An antibody approaching this site on the STAS/SEC14 domain-containing protein from Ferrimonas has two kinds of chemistry to satisfy. One part is a largely polar loop, with backbone groups available for hydrogen bonding. Beside it lies a helical surface where leucines and tryptophans sit among charged side chains, so the binder must cover hydrocarbon without stranding a charge. All structures and binding outcomes described here are computed, not measured.

The target sequence is: MDITTTAEVCMLQVKLDHCAGIVIIDSDRHIEQAQLRQALLQIRPYLYRHQHLQGVLWSCHHLPHWRQWQDIKATLEFIAQLNHHTNNFAVVTNSAFGDLVAKLSLLWKQPTVRHFALVEQQQAQRWLMTTSS

The starting Fv is: VH: DVQLQESGPSLVKPSQTLSLTCSVTGDSITSESWSWIRKFPGNRLEYMGFVSYEGDSGYNPSLKSRISITRDTSKNQYYLDLNSVTTEDTATYYCANDHFEYWGQGTLVTVSA VL: DIVLTQSPATLSVTPGNSVSLSCRASQSIKVFLHWYQQKSHESPRLLIKYVLVLESGIPSRFSGSGSGTDFTLSINSVETEDFGMYFCQQLHSDVPTFGGGTKLEIK

A model of the two together, with the target as the first chain:
Amino acid sequence: MDITTTAEVCMLQVKLDHCAGIVIIDSDRHIEQAQLRQALLQIRPYLYRHQHLQGVLWSCHHLPHWRQWQDIKATLEFIAQLNHHTNNFAVVTNSAFGDLVAKLSLLWKQPTVRHFALVEQQQAQRWLMTTSS
Amino acid sequence: DVQLQESGPSLVKPSQTLSLTCSVTGDSITSESWSWIRKFPGNRLEYMGFVSYEGDSGYNPSLKSRISITRDTSKNQYYLDLNSVTTEDTATYYCANDHFEYWGQGTLVTVSA
Amino acid sequence: DIVLTQSPATLSVTPGNSVSLSCRASQSIKVFLHWYQQKSHESPRLLIKYVLVLESGIPSRFSGSGSGTDFTLSINSVETEDFGMYFCQQLHSDVPTFGGGTKLEIK
């Protein structure tokens, strides 16, 4: 398998399941503004057509490293922007990123952020597909 | 653990260039972006600018005609140059990472004739 | 620039009592506000990120609240080591700015 390709290791990967209306994000150790802008460009056509997402699934193996404050600000704004279009946000990680997002969701008054361990990936996907907004 | 240490002159004459060095240990300066902040007498803090993890720099517009922030990755150091100083540039100068989590101890620079 | 106004300028408190420090922004900064402590002859110490996230090693008696333009740092049961200057900082605009500070001193 080409799991070790340089492109996949160096980039935030975004996949949109058009049938389910779920944005799937698989992040690397580094998250940067340009990657997040590119991710929004991939999602925007779906949002113009449907005005709503069923959910967001964000998985990562490591605590993200933001090399400058603008990158973490962009990450939080990206999450906030997605949260305008869905109430269902699953964070799949064994790192402290899940706890960070859960704490910050209180500021966005978003009660449907759930943290899942990496071994619970399928449970997270089922939760997103069965939860009403 | 990341540690930062400012060094440079404590006294600079008006119209000269203030030059400071920040030495970083415990991590490579290419791993993130790094900032300069100063604190004036009277407890007013001012963000001055940064050098990015890629080596690009950005500055507070209030200083942009006089300020330069650069780095030397081989020495793991980054630098502040502030041109044409006046007595109003008297302050304690801090280096910090660009998340403001790690700060140097600060160095007081006095500008006087 | 976004101006942050901190009040009161000085706050006197007996150890064991609780206090709240105010920071107001000249325009909305959403949740992009940090709090710092600075004791005499020390560097600023980051206490709280993004309104409410405590930095590692900061005691749980510190907490933050607010959004938009009005923010509060709360210290529950002030201890003698808490006396010093407190600054807020916004990171919403391209140029971070700091408040003028609140001095917390023993009553």

Numbering runs sequentially along each chain, rather than following an antibody scheme. At the outset, VH addresses the target's H65–Q68 loop, VL lies across the helices bearing target K73, L76, E77 and L107, and both chains meet at target W69. Each design is compared with its parent, the best design up to that point.

The first design is VL F32L/L91K. In the parent, F32 lies against target K73, L76 and E77, and L91 against target W69. The modelled interface deteriorates sharply, and the Fv cannot be placed reliably. Leucine covers less surface than a phenyl ring, while lysine brings a charge to a hydrophobic contact, so either could be responsible.

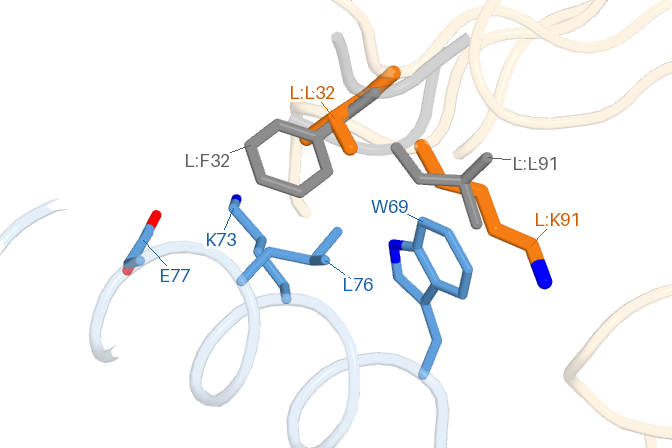
VL F32L/L91K near target W69, K73, L76 and E77, with old side chains in gray, new ones in orange and target residues in blue. These views use one predicted model apiece and draw its polar contacts as dashes; a bond that most other predictions lack is treated as absent in the text.

VL V31Y/L52W enlarges two residues that rest on target L107, with L52 also reaching target K103. Predicted binding is much weaker, and no dependable pose emerges. Both replacements are fairly hydrophobic, so the difficulty may be fitting two large rings against the same stretch of helix.

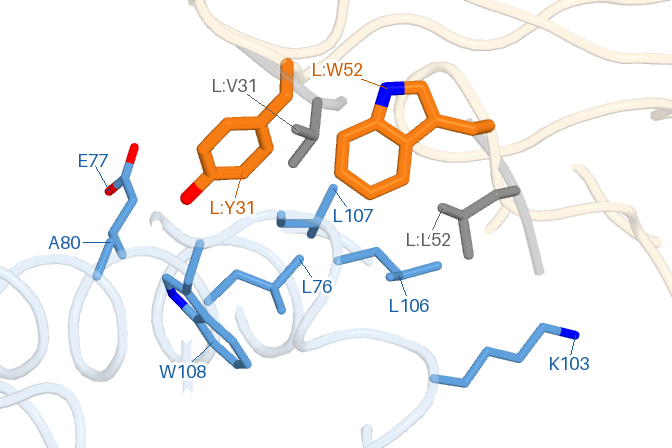
VL L52W and V31Y beside target K103, L107 and W108.

Next comes VH S31R/H99F with VL P96S. S31 makes a backbone hydrogen bond to target H65, and P96 touches target W69. H99 lies against target W66, Q68 and W69 while hydrogen bonding to the W66 backbone. Predicted affinity falls steeply, leaving the binding geometry uncertain. Phenylalanine cannot make histidine's side-chain hydrogen bond, a plausible cost, though the other changes may contribute.

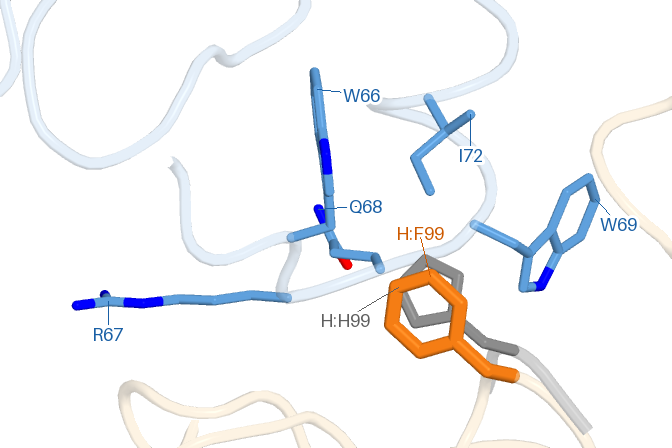
VH H99F among target W66, Q68 and W69.

VH Y53W is combined with VL F32L/L52I. Y53 hydrogen bonds to target E32 and leans on target R67 and Q68, while F32 and L52 cover the helices at target L76 and L107 respectively. The combination is computed to be strongly unfavorable, with no trustworthy pose. Tryptophan keeps a ring but moves the hydrogen-bond donor, and F32L again removes an aromatic face, so even these conservative changes may spoil the fit.

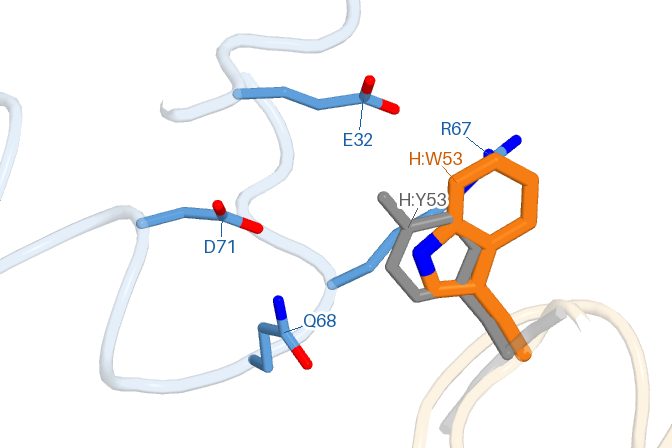
VH Y53W near target E32, R67 and Q68.

In VH Y53H/H99Y with VL L91F, the changes fall on the partner of target E32 and on two residues bordering target W69. The modelled interface deteriorates badly, and the orientation of the Fv is unresolved. Histidine is shorter than tyrosine and may not reach the target carboxylate, while the larger side chains at VH 99 and VL 91 could crowd the tryptophan.

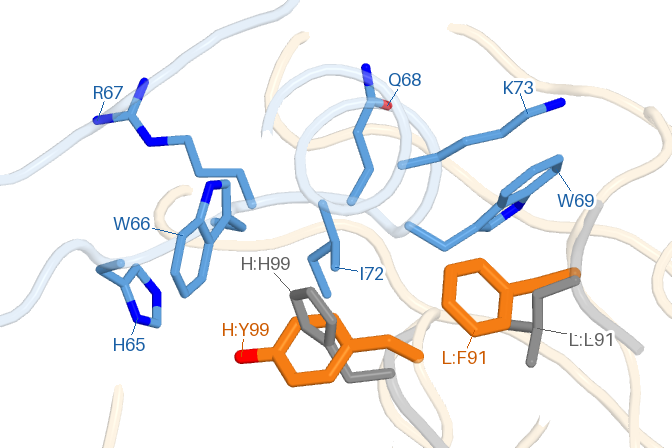
VH H99Y and VL L91F around target W66, Q68 and W69.

VH E32L/S33K/F50M alters the residues along the target loop. VH E32 lies against target R67, S33 pairs backbone to backbone with that arginine and hydrogen bonds to target Q68, and F50 only grazes target Q70. Predicted binding is far weaker, without a reliable model of the complex. Removing an acid and adding a base beside R67 might create repulsion, but the three changes cannot be separated.

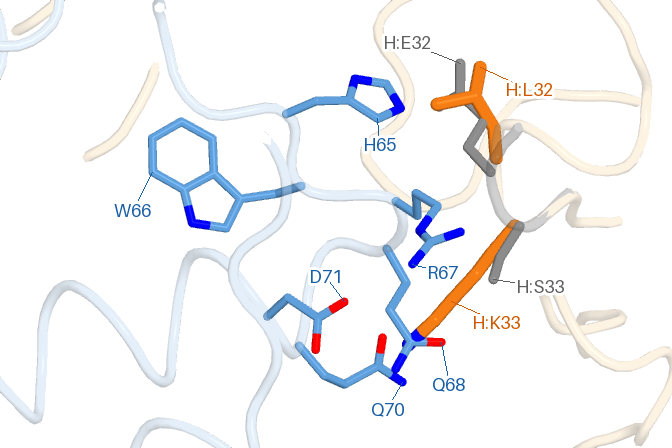
VH S33K and E32L, laid onto the parent's pose, near target R67, Q68 and Q70.

VH S31V with VL Y50N changes the serine that bonds to target H65 and the tyrosine covering target I72 and L76. Predicted affinity drops a long way, and no convincing pose is found. A backbone bond could in principle survive a change of side chain, so suspicion falls more naturally on asparagine, which is small and polar for such a hydrophobic patch.

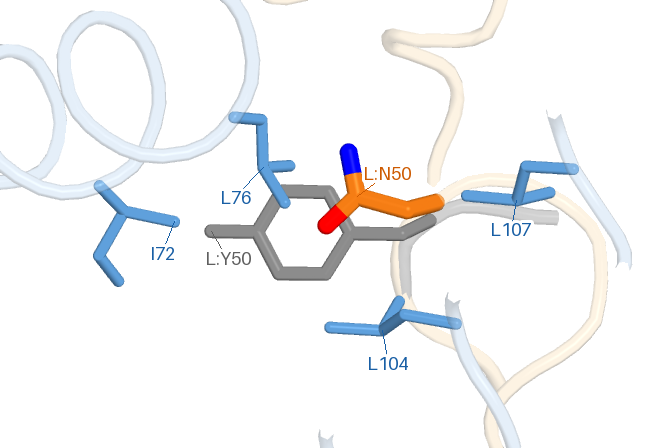
VL Y50N facing target I72, L76 and L104.

The pair VH Y53E and VL F32M replaces the rings lying on target R67 and Q68 and on target K73, L76 and E77. This is computed to be highly unfavorable, and the complex is poorly defined. Glutamate could attract R67, but it would also face target E32 with a like charge where tyrosine offered a hydrogen bond. Methionine, like leucine before it, lacks phenylalanine's flat face.

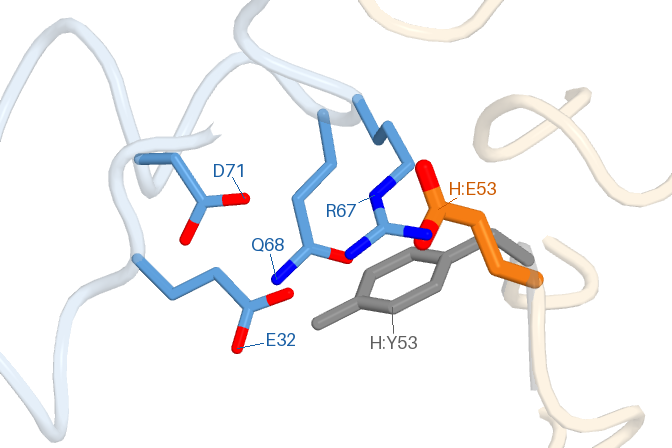
VH Y53E, laid onto the parent's pose, near target E32, R67 and Q68.

VH S31W/Y53K puts a large ring at the contact with target H65 and a base at the contact with target E32. Again predicted binding is much weaker, with no secure placement. Lysine might pair with the glutamate, but would also sit near target R67. With neither charge faring well, this position may need tyrosine's particular shape and hydroxyl, although it has only changed alongside other residues.

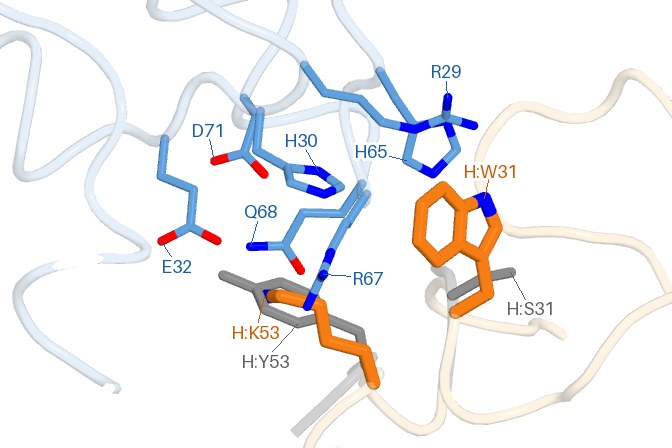
VH Y53K and S31W near target E32, H65 and R67.

VH D98A with VL L91M changes two neighbors of target W69, of which D98 also touches target Q68. The modelled interface deteriorates severely, and the pose is indeterminate. Alanine gives up a polar side chain and methionine exchanges a branched one for a flexible one, but the contacts do not reveal which matters.

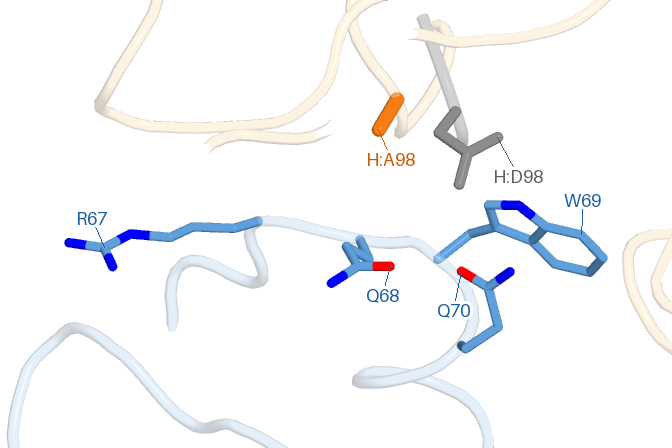
VH D98A beside target Q68, W69 and Q70.

VH E32W is joined by VL V31I/H92E. In the parent, still the starting Fv, these residues respectively touch target R67, touch target L107 and make a backbone hydrogen bond to target K73. Predicted affinity rises, and this design becomes the parent. W32 spans target H65 and R67, I31 stays on L107, and E92 forms a salt bridge with K73, albeit close to the like charge of target E77. VH D98 and H99 also gain hydrogen bonds to the backbone of target W69 and Q68 respectively. An indole suits the flat faces of histidine and arginine and may help seat the loop, but the salt bridge or the isoleucine could share the credit.

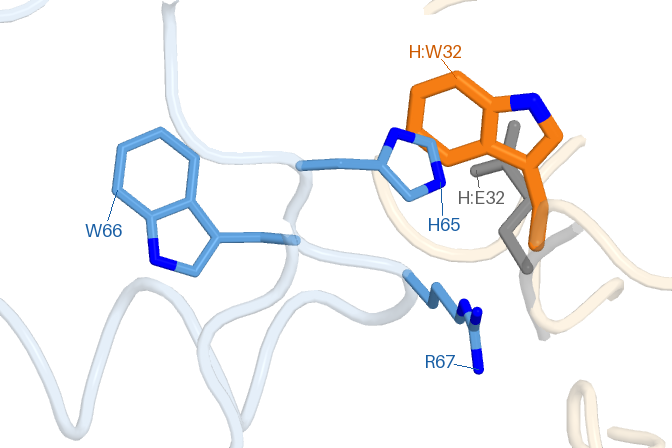
VH E32W against target H65, W66 and R67.

VH W32Q with VL K30Y replaces the new tryptophan over target H65 and R67, and the lysine that forms a salt bridge with target E77. Predicted binding is much weaker than the parent's. Q32 retains R67 but loses H65, Y30 finds no persistent partner, and the hydrogen bonds just gained by VH D98 and H99 disappear. Both the broad ring and the charge pair probably matter, and K30 may also have offset the proximity of VL E92 to target E77.

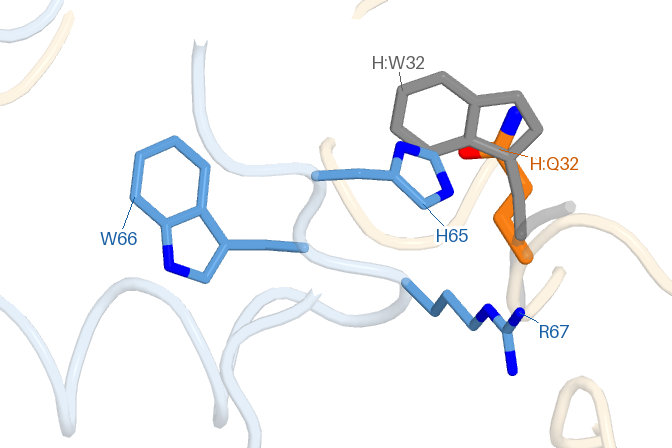
VH W32Q near target H65, W66 and R67.

VH S33Q/D98S changes the serine bonded to target R67 and Q68, and the aspartate that touches target W69 and pairs with its backbone. The modelled interface improves, so both changes pass into the new parent. Q33 keeps the backbone bond to R67, rests against Q68 and reaches a new hydrogen-bond partner, target Q70. S98 only brushes the loop and VH H99 loses its bond to the Q68 backbone, but VH W32 now touches target W66 too. The longer neutral amide and the smaller residue at 98 may together let the loop settle more comfortably.

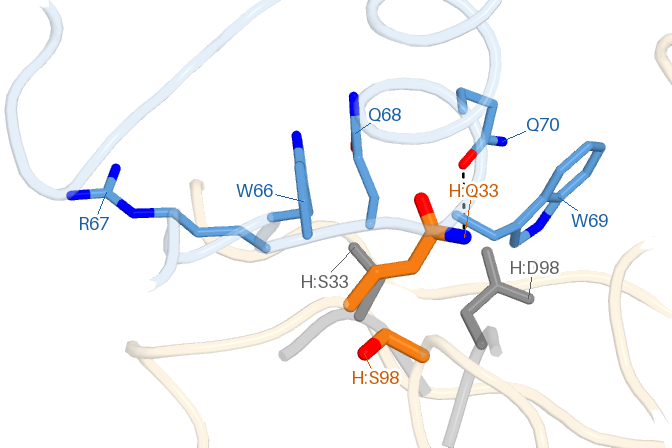
VH S33Q/D98S along target W66, R67, Q68, W69 and Q70.

VH S31Y/S98M enlarges two serines, one with a backbone bond to target H65 and the other in light contact with target W66 through W69. The pair is computed to be very unfavorable. M98 does engage target R67, Q68, W69 and I72, and neighboring residues gain contacts with W69 and I72. However, Y31 loses the H65 bond and merely skims R67, while VH Q33, Y53 and H99 lose their hydrogen bonds to target Q70, E32 and W66 respectively. The added bulk seems to shift the interface, buying nonpolar contact at the expense of well-aligned polar groups.

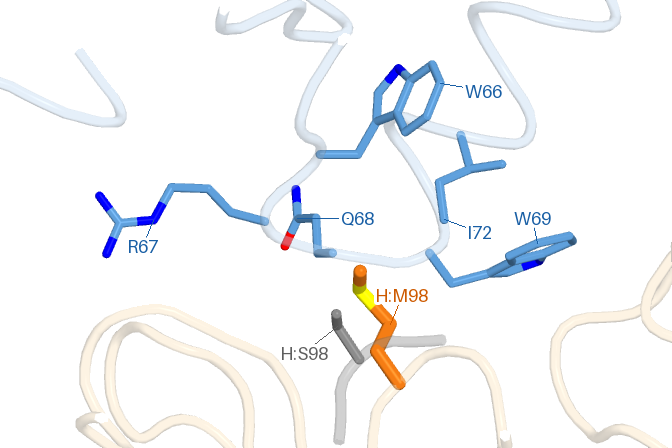
VH S98M among target R67, Q68, W69 and I72.

VH Q33L/Y53G with VL P96D changes the hydrogen-bond partners of target Q70 and E32, along with the proline against target W69. Predicted affinity falls heavily, and no pose can be assigned with confidence. Neither leucine nor glycine can supply those side-chain bonds, and aspartate puts a charge beside the indole, so there are several likely causes.

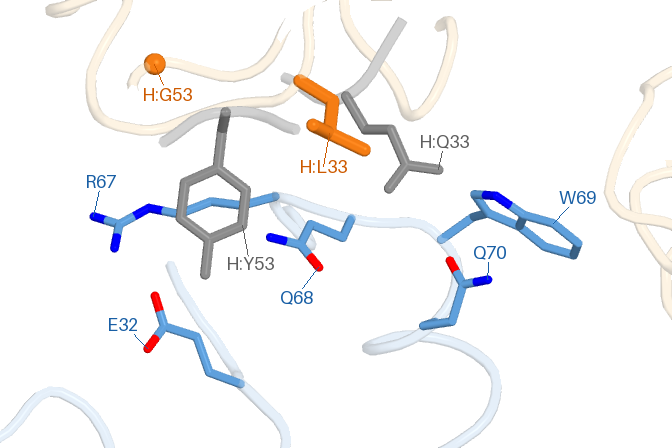
VH Q33L/Y53G near target E32, R67, Q68 and Q70.

VH Q33L/H99M/F100V replaces the glutamine bonded to target Q70, the histidine bonded to the target W66 backbone, and a phenylalanine lying against target W69. The modelled interface deteriorates greatly, and its arrangement is left in doubt. All three replacements are hydrophobic, but that presumably cannot make up for lost hydrogen bonds and reduced aromatic cover around W69.

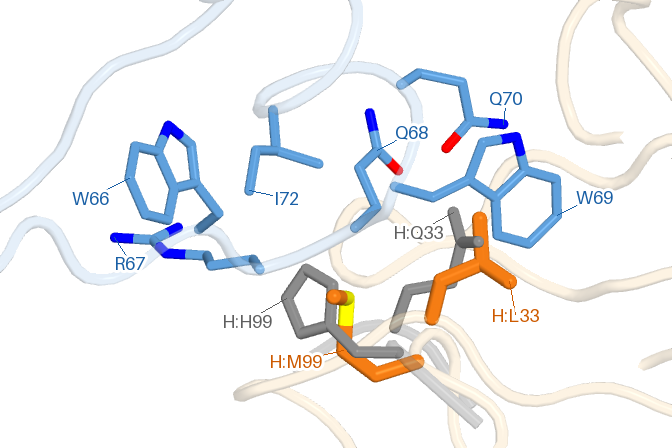
VH Q33L and H99M near target W66, W69 and Q70.

In VH W32G/F50T with VL S93L, the old tryptophan covers target H65, W66 and R67, whereas F50 and S93 make only glancing contact with target Q70 and W69 respectively. Predicted binding is far weaker, with no well-defined complex. Glycine removes the whole indole and may loosen CDR-H1, which is the readiest explanation, though F50 could also support the antibody's own structure.

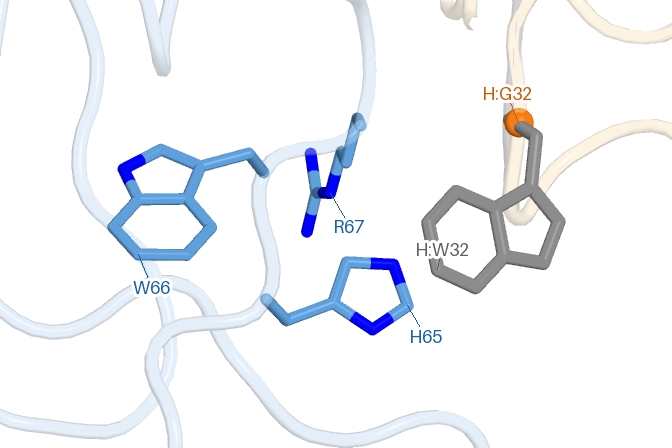
VH W32G, laid onto the parent's pose, beside target H65, W66 and R67.

The best design overall carries VH E32W/S33Q/D98S and VL V31I/H92E. Its interface is modelled with confidence, and its predicted binding is much stronger than that of the starting Fv.

Its sequence is: VH: DVQLQESGPSLVKPSQTLSLTCSVTGDSITSWQWSWIRKFPGNRLEYMGFVSYEGDSGYNPSLKSRISITRDTSKNQYYLDLNSVTTEDTATYYCANSHFEYWGQGTLVTVSA VL: DIVLTQSPATLSVTPGNSVSLSCRASQSIKIFLHWYQQKSHESPRLLIKYVLVLESGIPSRFSGSGSGTDFTLSINSVETEDFGMYFCQQLESDVPTFGGGTKLEIK

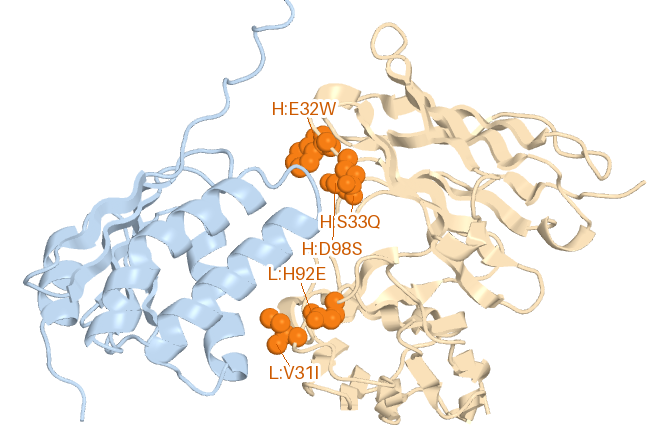
The final complex, with the target in pale blue, the binder in pale orange and side chains that differ from the start as orange spheres.

Since no change was tested alone, the preferences at individual positions remain inferences. Along the target loop, the predictions favor aromatic cover combined with accurately placed hydrogen bonds. That means tryptophan at VH 32 over H65–R67, glutamine at VH 33 reaching Q70, tyrosine at VH 53 for target E32, and histidine at VH 99 for the W66 backbone. Serine suits VH 31 and 98. Target W69 is best left enclosed by VH H99 and F100 and VL L91 and P96.

On the helices, the predictions favor rings at VL F32 and Y50 around target L76, and modest aliphatic side chains at VL I31, V51, L52 and V53 over the surface running from target L100 to W108. VL K30 and E92 supply the opposite charges for target E77 and K73. The things to avoid are new charges against W69, large rings crowded onto L107, loss of the existing aromatic cover, and extra hydrophobic bulk that displaces the hydrogen bonds to the target loop.